The target is the addiction module toxin RelE, from unclassified Nitrosopumilales.

Target sequence: MRIPVNGTPEFAELYQSLSKNDKLYKELDALLEALAENPQLGDLISFEKIPRSLEKKYPDLDNLLRAEVNRNWRLLYTLVGWPENKTVYVLMAMPHKEYDQLFGY

Starting minibinder: DNLSDRDQAVFVPADGRSEFVVVGTKKKDGKIEFESEEDKKLYEIYEKYLDDKEKLEKAIEEFLSQ

All structures and outcomes here come from model predictions, and none was measured in an experiment.

## Round 1: A9G and E47Q

Binder A9, in the first strand, made a backbone hydrogen bond with target G7, while E47, in the first helix, had no lasting target contact. The predicted effect of A9G with E47Q on binding was strongly unfavorable. The complex could not be modelled with confidence. Glycine may have loosened the strand, but the two substitutions could not be separated.

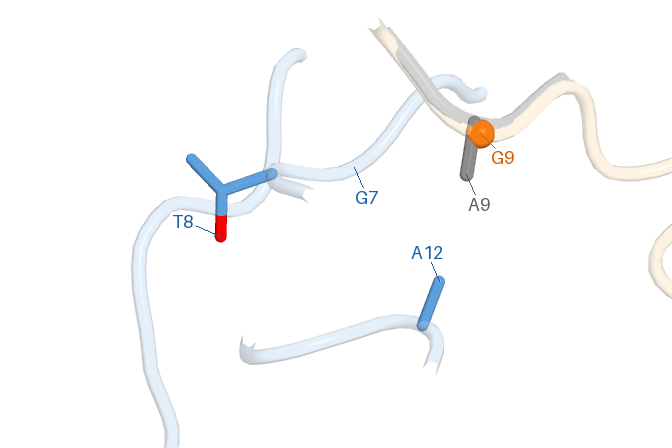
A9G near target G7, T8 and A12, with the old side chain gray, the new one orange and target residues blue. Only one of the repeated predictions is pictured each time, with dashes for its possible hydrogen bonds; the text follows the consensus of the predictions, so the two can differ.

## Round 2: F11V and D51I

Binder F11, also in the first strand, paired its backbone with target V5 and lay against the target's V5, N6, F11, A12, Y15 and L32. Binder D51, in a loop, only grazed target M1. With F11V and D51I, the design was predicted to fall far behind the parent sequence. Again no reliable pose emerged. Valine may be too short for this mostly hydrophobic patch, though D51I could share the blame.

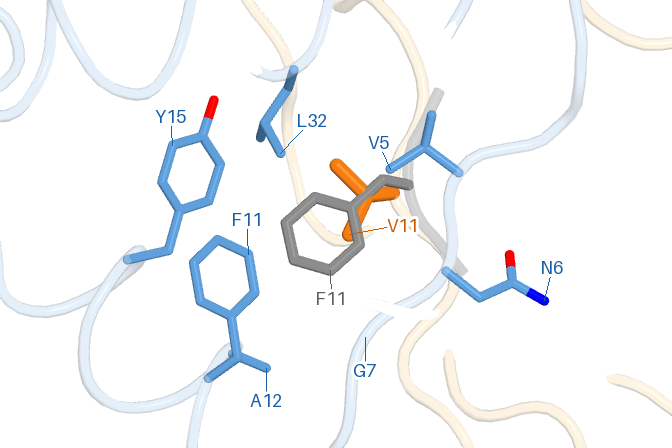
F11V among target V5, F11, Y15 and L32.

## Round 3: L3F

Binder L3, in the N-terminal loop, nestled against target Y58, L61, Y89 and L91, with a backbone hydrogen bond to D60. The sequence containing L3F was predicted to bind about as tightly as the parent sequence. The ring kept those contacts and reached target T78, but binder D1 and S4 lost their hydrogen bonds to the target. The gains and losses may have cancelled.

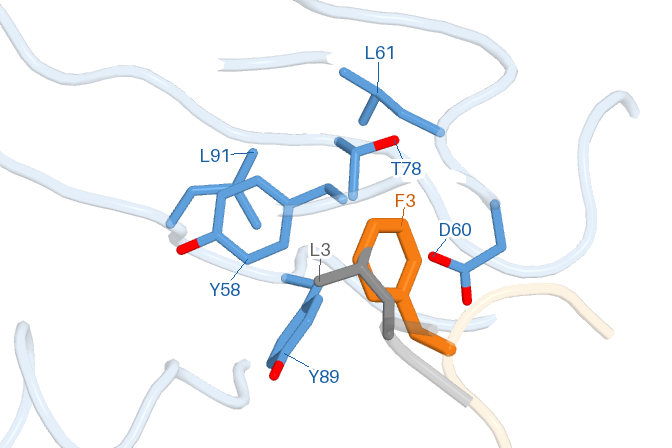
L3F beside target Y58, L61, T78, Y89 and L91.

## Round 4: N2F and F11W

Binder N2, in the same loop, rested on target D60, and binder F11 covered the patch around target V5, Y15 and L32. When N2F and F11W were applied, predicted binding fell sharply. The pose shifted, and F2 took over the surface that L3 had occupied. Binder W11 hydrogen-bonded to target Y15 but left the target's N6, F11 and A12. Either large ring could have forced the rearrangement.

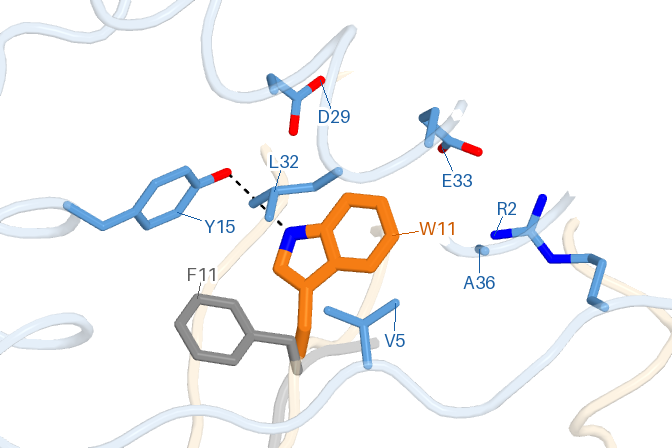
F11W near target V5, Y15, L32 and E33.

## Round 5: N2Y

N2Y alone replaced the binder asparagine lying on target D60. Its computed effect on binding was unfavorable. The tyrosine settled against target P59, L61 and Y89, while binder L3 lost target Y58 and its hydrogen bond to D60. A ring here seemed to compete with L3 for the same surface.

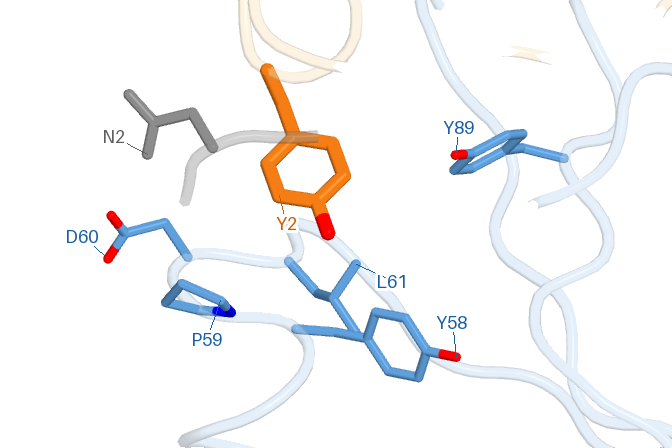
N2Y near target P59, D60, L61 and Y89, with the old binder laid onto the new pose.

## Round 6: D7Y and F20N

Binder D7, in a loop, skimmed target G7, P9 and Y89. Binder F20, in the second strand, pressed against target V5, Y15, L32 and E33, with backbone hydrogen bonds to Y15 and D29. With D7Y and F20N, the parent sequence remained by far the better predicted binder. No dependable pose was found. A small polar asparagine would cover this hydrophobic surface poorly, although D7Y may also have mattered.

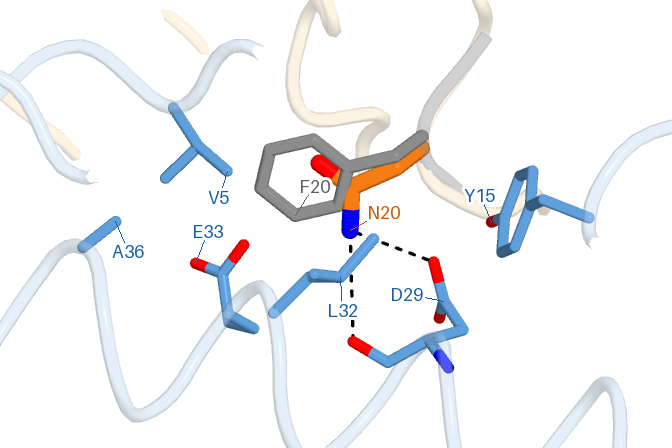
F20N facing target V5, Y15, L32 and E33.

## Round 7: F20W

F20W enlarged the binder ring that sat on target V5, Y15, L32 and E33. This sequence was predicted to bind more tightly and became the parent sequence. W20 gave up packing against Y15 but kept both backbone hydrogen bonds, reached target A36 and added a hydrogen bond to E33. Tryptophan probably suited the site because it combines a broad hydrophobic face with a hydrogen-bond donor.

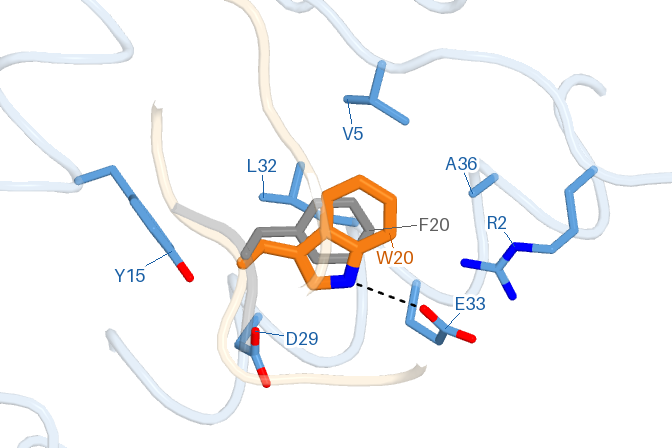
F20W with target V5, L32, E33 and A36.

## Round 8: F11M

F11M put a flexible side chain in place of the binder ring spanning target V5, Y15, L32 and their neighbors. Predicted binding stayed flat. Methionine retained the backbone bond to V5 and still touched the target's F11, Y15 and L32. A hydrophobic side chain of suitable reach was apparently enough, even without a ring.

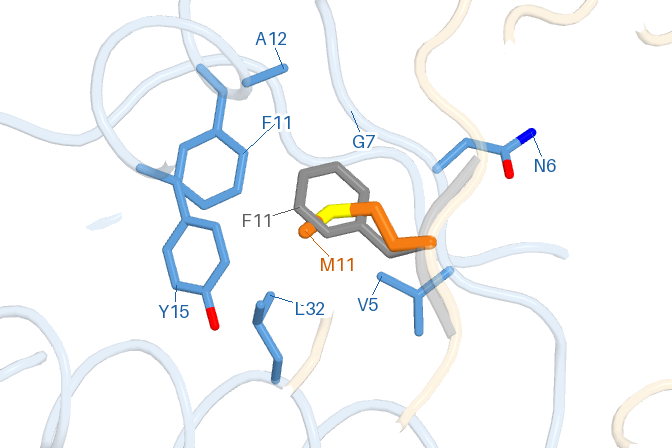
M11, from the F11M substitution, against target F11, Y15 and L32.

## Round 9: D7A

D7A trimmed the binder aspartate that lightly brushed target G7, P9 and Y89. The predicted effect on binding was severely unfavorable. Alanine still grazed P9 and Y89, while binder D1, L3 and S4 lost backbone hydrogen bonds to the target. Contacts alone did not explain so large a drop. The aspartate may have helped shape the loop leading into the strand.

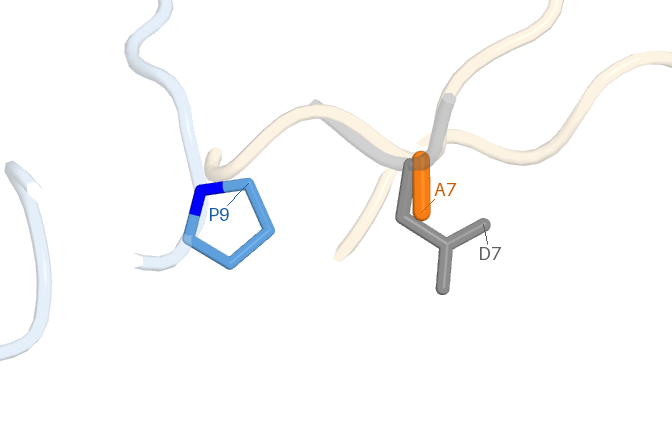
D7A next to target P9.

## Round 10: F11W

F11W returned on its own, replacing the phenylalanine that paired with target V5 and covered Y15 and L32. The parent sequence far outperformed this variant in predicted binding. W11 still touched all three residues, but the backbone bond to V5 disappeared and the pose shifted. Tryptophan was probably too bulky here, which could also account for round 4.

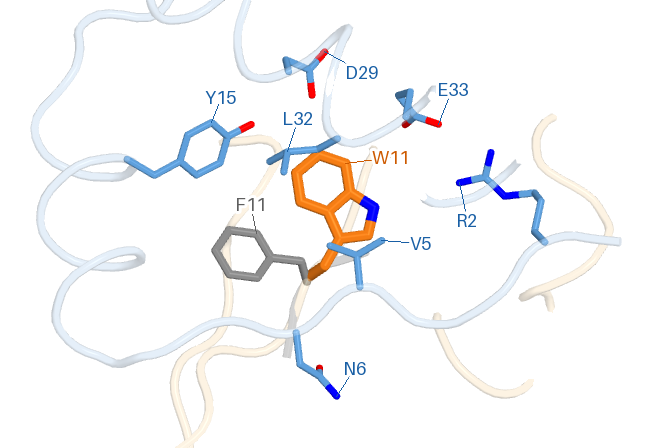
F11W beside target V5, N6, Y15 and L32.

## Round 11: N2K and L3V

Binder N2 leaned on target D60, and L3 lay against target Y58, L61, Y89 and L91. The sequence with N2K and L3V was predicted to bind with essentially unchanged tightness. K2 stayed on D60. V3 lost L91 but kept the other three, and its backbone hydrogen bond moved from D60 to Y89. With lysine beside it, a smaller hydrophobic residue seemed adequate.

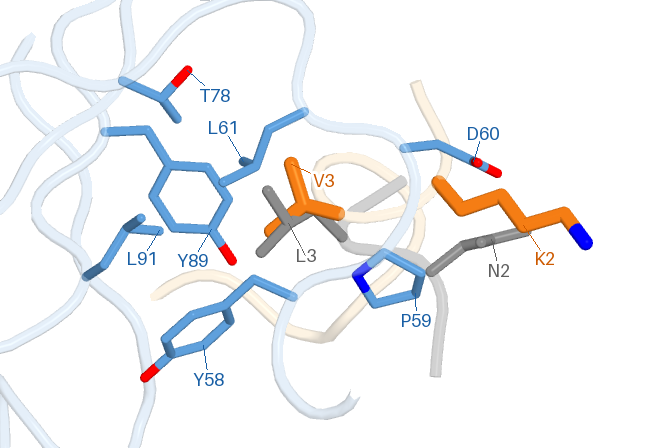
L3V and N2K near target Y58, D60, L61 and Y89.

## Round 12: S4T and V22A

Binder S4, in the N-terminal loop, hydrogen-bonded to target D60, and V22, in the second strand, touched target Q16. With S4T and V22A, computed binding held level. T4 made no persistent contact, and A22 hardly reached Q16, suggesting that neither original contact was essential.

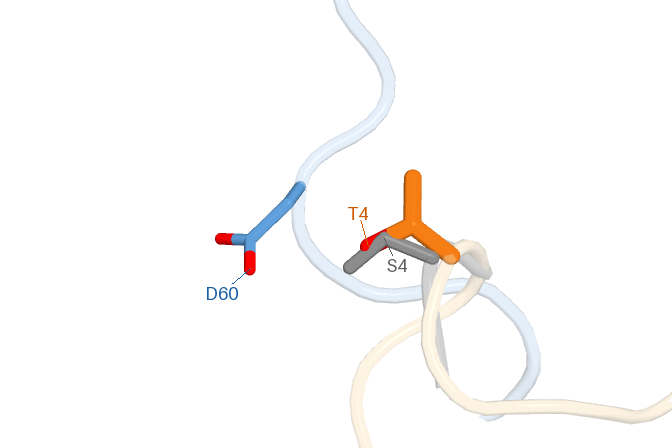
S4T near target D60.

## Round 13: R17Y

Binder R17, in the loop between the first two strands, made only glancing contact with target E33 in the parent sequence. R17Y had a neutral predicted effect on binding. Tyrosine touched E33 just as lightly, so the positive charge had probably contributed little.

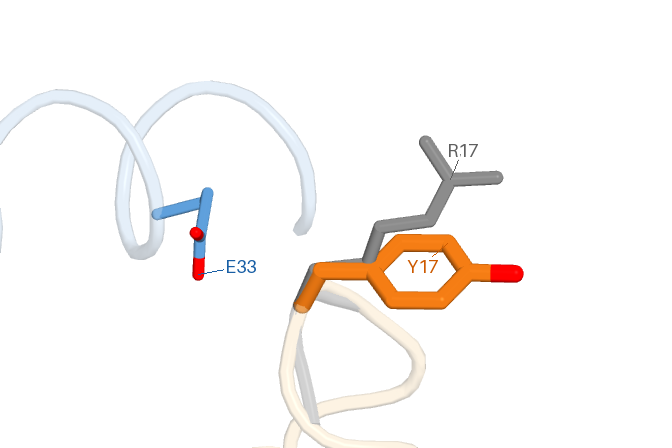
R17Y beside target E33.

## Round 14: R17A

R17A removed most of the same binder side chain at the edge of target E33. The variant matched the parent sequence in predicted binding. Alanine also just brushed E33, suggesting that size mattered little here in this background.

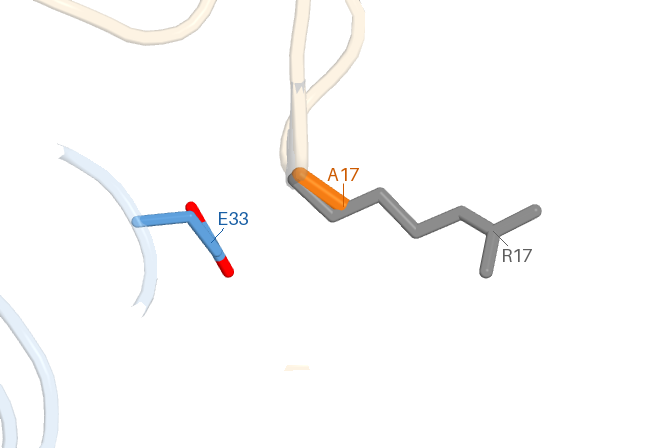
R17A beside target E33.

## Round 15: R17Y and L50M

Binder R17 skirted target E33, while L50, in the loop after the first helix, lay on target R2 and P4 and made a backbone hydrogen bond with R2. The sequence containing R17Y and L50M was predicted to bind more tightly and became the parent sequence.

M50 lost that backbone bond but spread across target R2, I3 and P4. Y17 now packed against target R2 and E33, and binder Y46 and D51 gained hydrogen bonds to R2. Flexible methionine may have let the binder close around the target's N-terminus. R17Y alone had been neutral, but L50M was never tried alone, so the gain may have needed both.

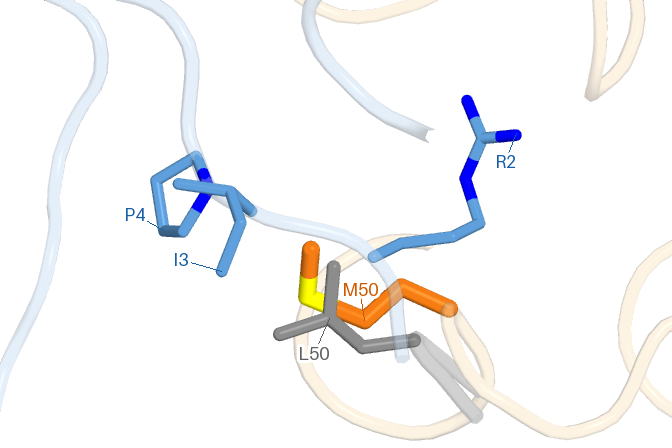
L50M along target R2, I3 and P4.

## Round 16: N2D and Q8V

Binder N2 now both rested on target D60 and hydrogen-bonded to its backbone. Binder Q8, in the first strand, touched target N6 and Y89 and hydrogen-bonded to N6. With N2D and Q8V, predicted binding went down. D2 lost steady contact, and V8 kept the packing without the hydrogen bond. Repulsion from D60, the missing bond to N6, or both could be responsible.

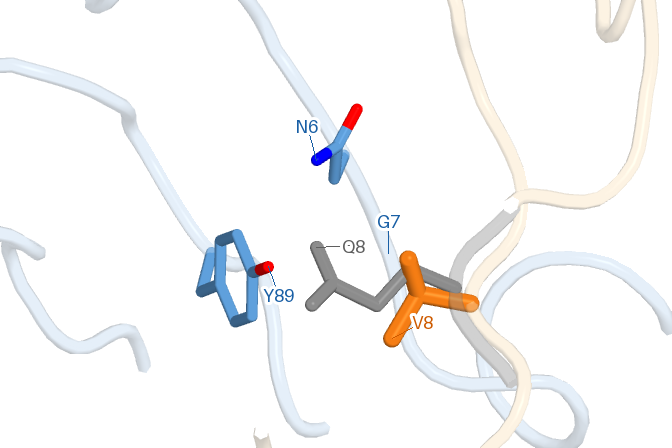
Q8V near target N6, G7 and Y89.

## Round 17: F11H

F11H put a more polar ring at the binder position covering target V5, Y15, L32 and their neighbors. Its modelled effect on binding was strongly unfavorable. Histidine kept the backbone bond to V5 but lost target A12 and L32. Since methionine had been tolerated, the likely problem was polarity on a hydrophobic surface, perhaps combined with shorter reach.

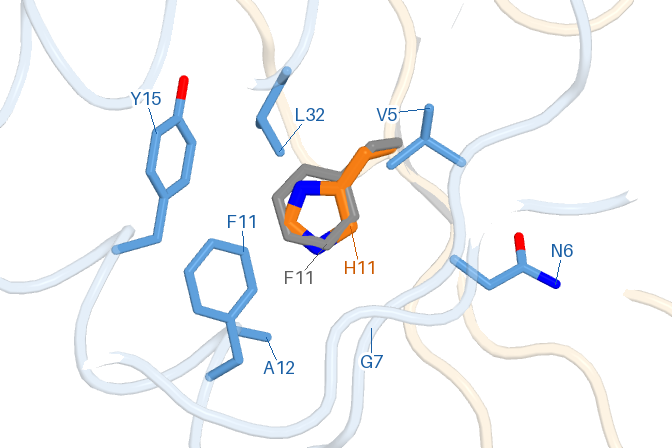
F11H among target V5, F11, Y15 and L32.

## Round 18: D1Y and L3F

Binder D1 made a backbone hydrogen bond with target K57, and L3 sat against target Y58, L61, Y89 and L91. With D1Y and L3F, the parent sequence remained the better predicted binder. Y1 moved to target D60 and D62, and F3 extended to target T78 and V80, but binder N2 and S4 lost contacts with D60. L3F had been neutral in an earlier background, which hints at D1Y or the combination as the cause.

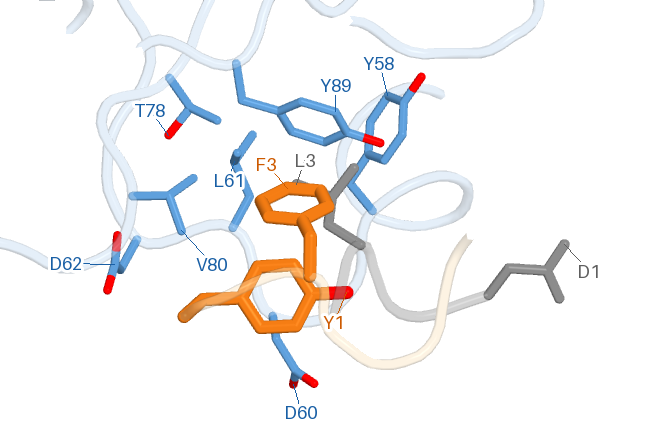
L3F and D1Y near target Y58, D60, D62 and Y89.

## What this target wants

The best design came from round 15 and carried F20W, R17Y and L50M. It had a confidently modelled interface and was predicted to bind far better than the starting minibinder.

Final sequence: DNLSDRDQAVFVPADGYSEWVVVGTKKKDGKIEFESEEDKKLYEIYEKYMDDKEKLEKAIEEFLSQ

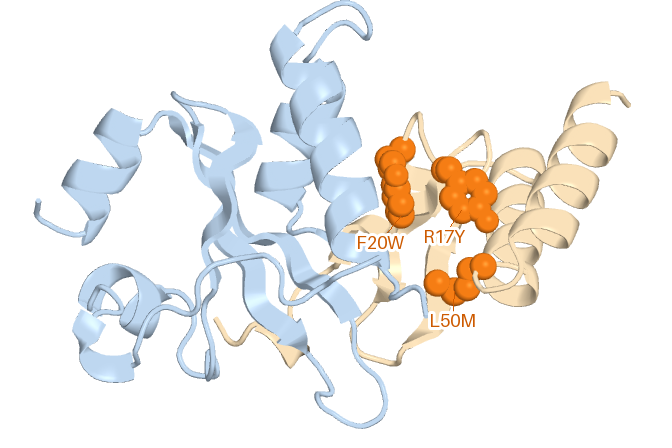
The final complex, with the target pale blue, the binder pale orange and side chains that differ from the start as orange spheres.

The predictions favor a binder strand paired with target V5 and G7, and hydrophobic side chains at binder positions 11 and 20. Position 11 suited phenylalanine or methionine, while bulky tryptophan and polar histidine fared badly. Position 20 preferred tryptophan to phenylalanine, probably for its reach to target A36 and its hydrogen bond to E33. Around the target's N-terminus, the models favored binder M50 together with Y17.

Binder position 3 accepted several hydrophobic side chains against target Y58, L61 and Y89, while positions 4 and 22 tolerated modest changes. The predictions argue for keeping binder D7 despite its sparse contacts, and against aromatic residues at position 2. Glycine at 9, valine at 11, asparagine at 20, aspartate at 2, valine at 8 and tyrosine at 1 also call for caution, though each was tried only alongside another substitution.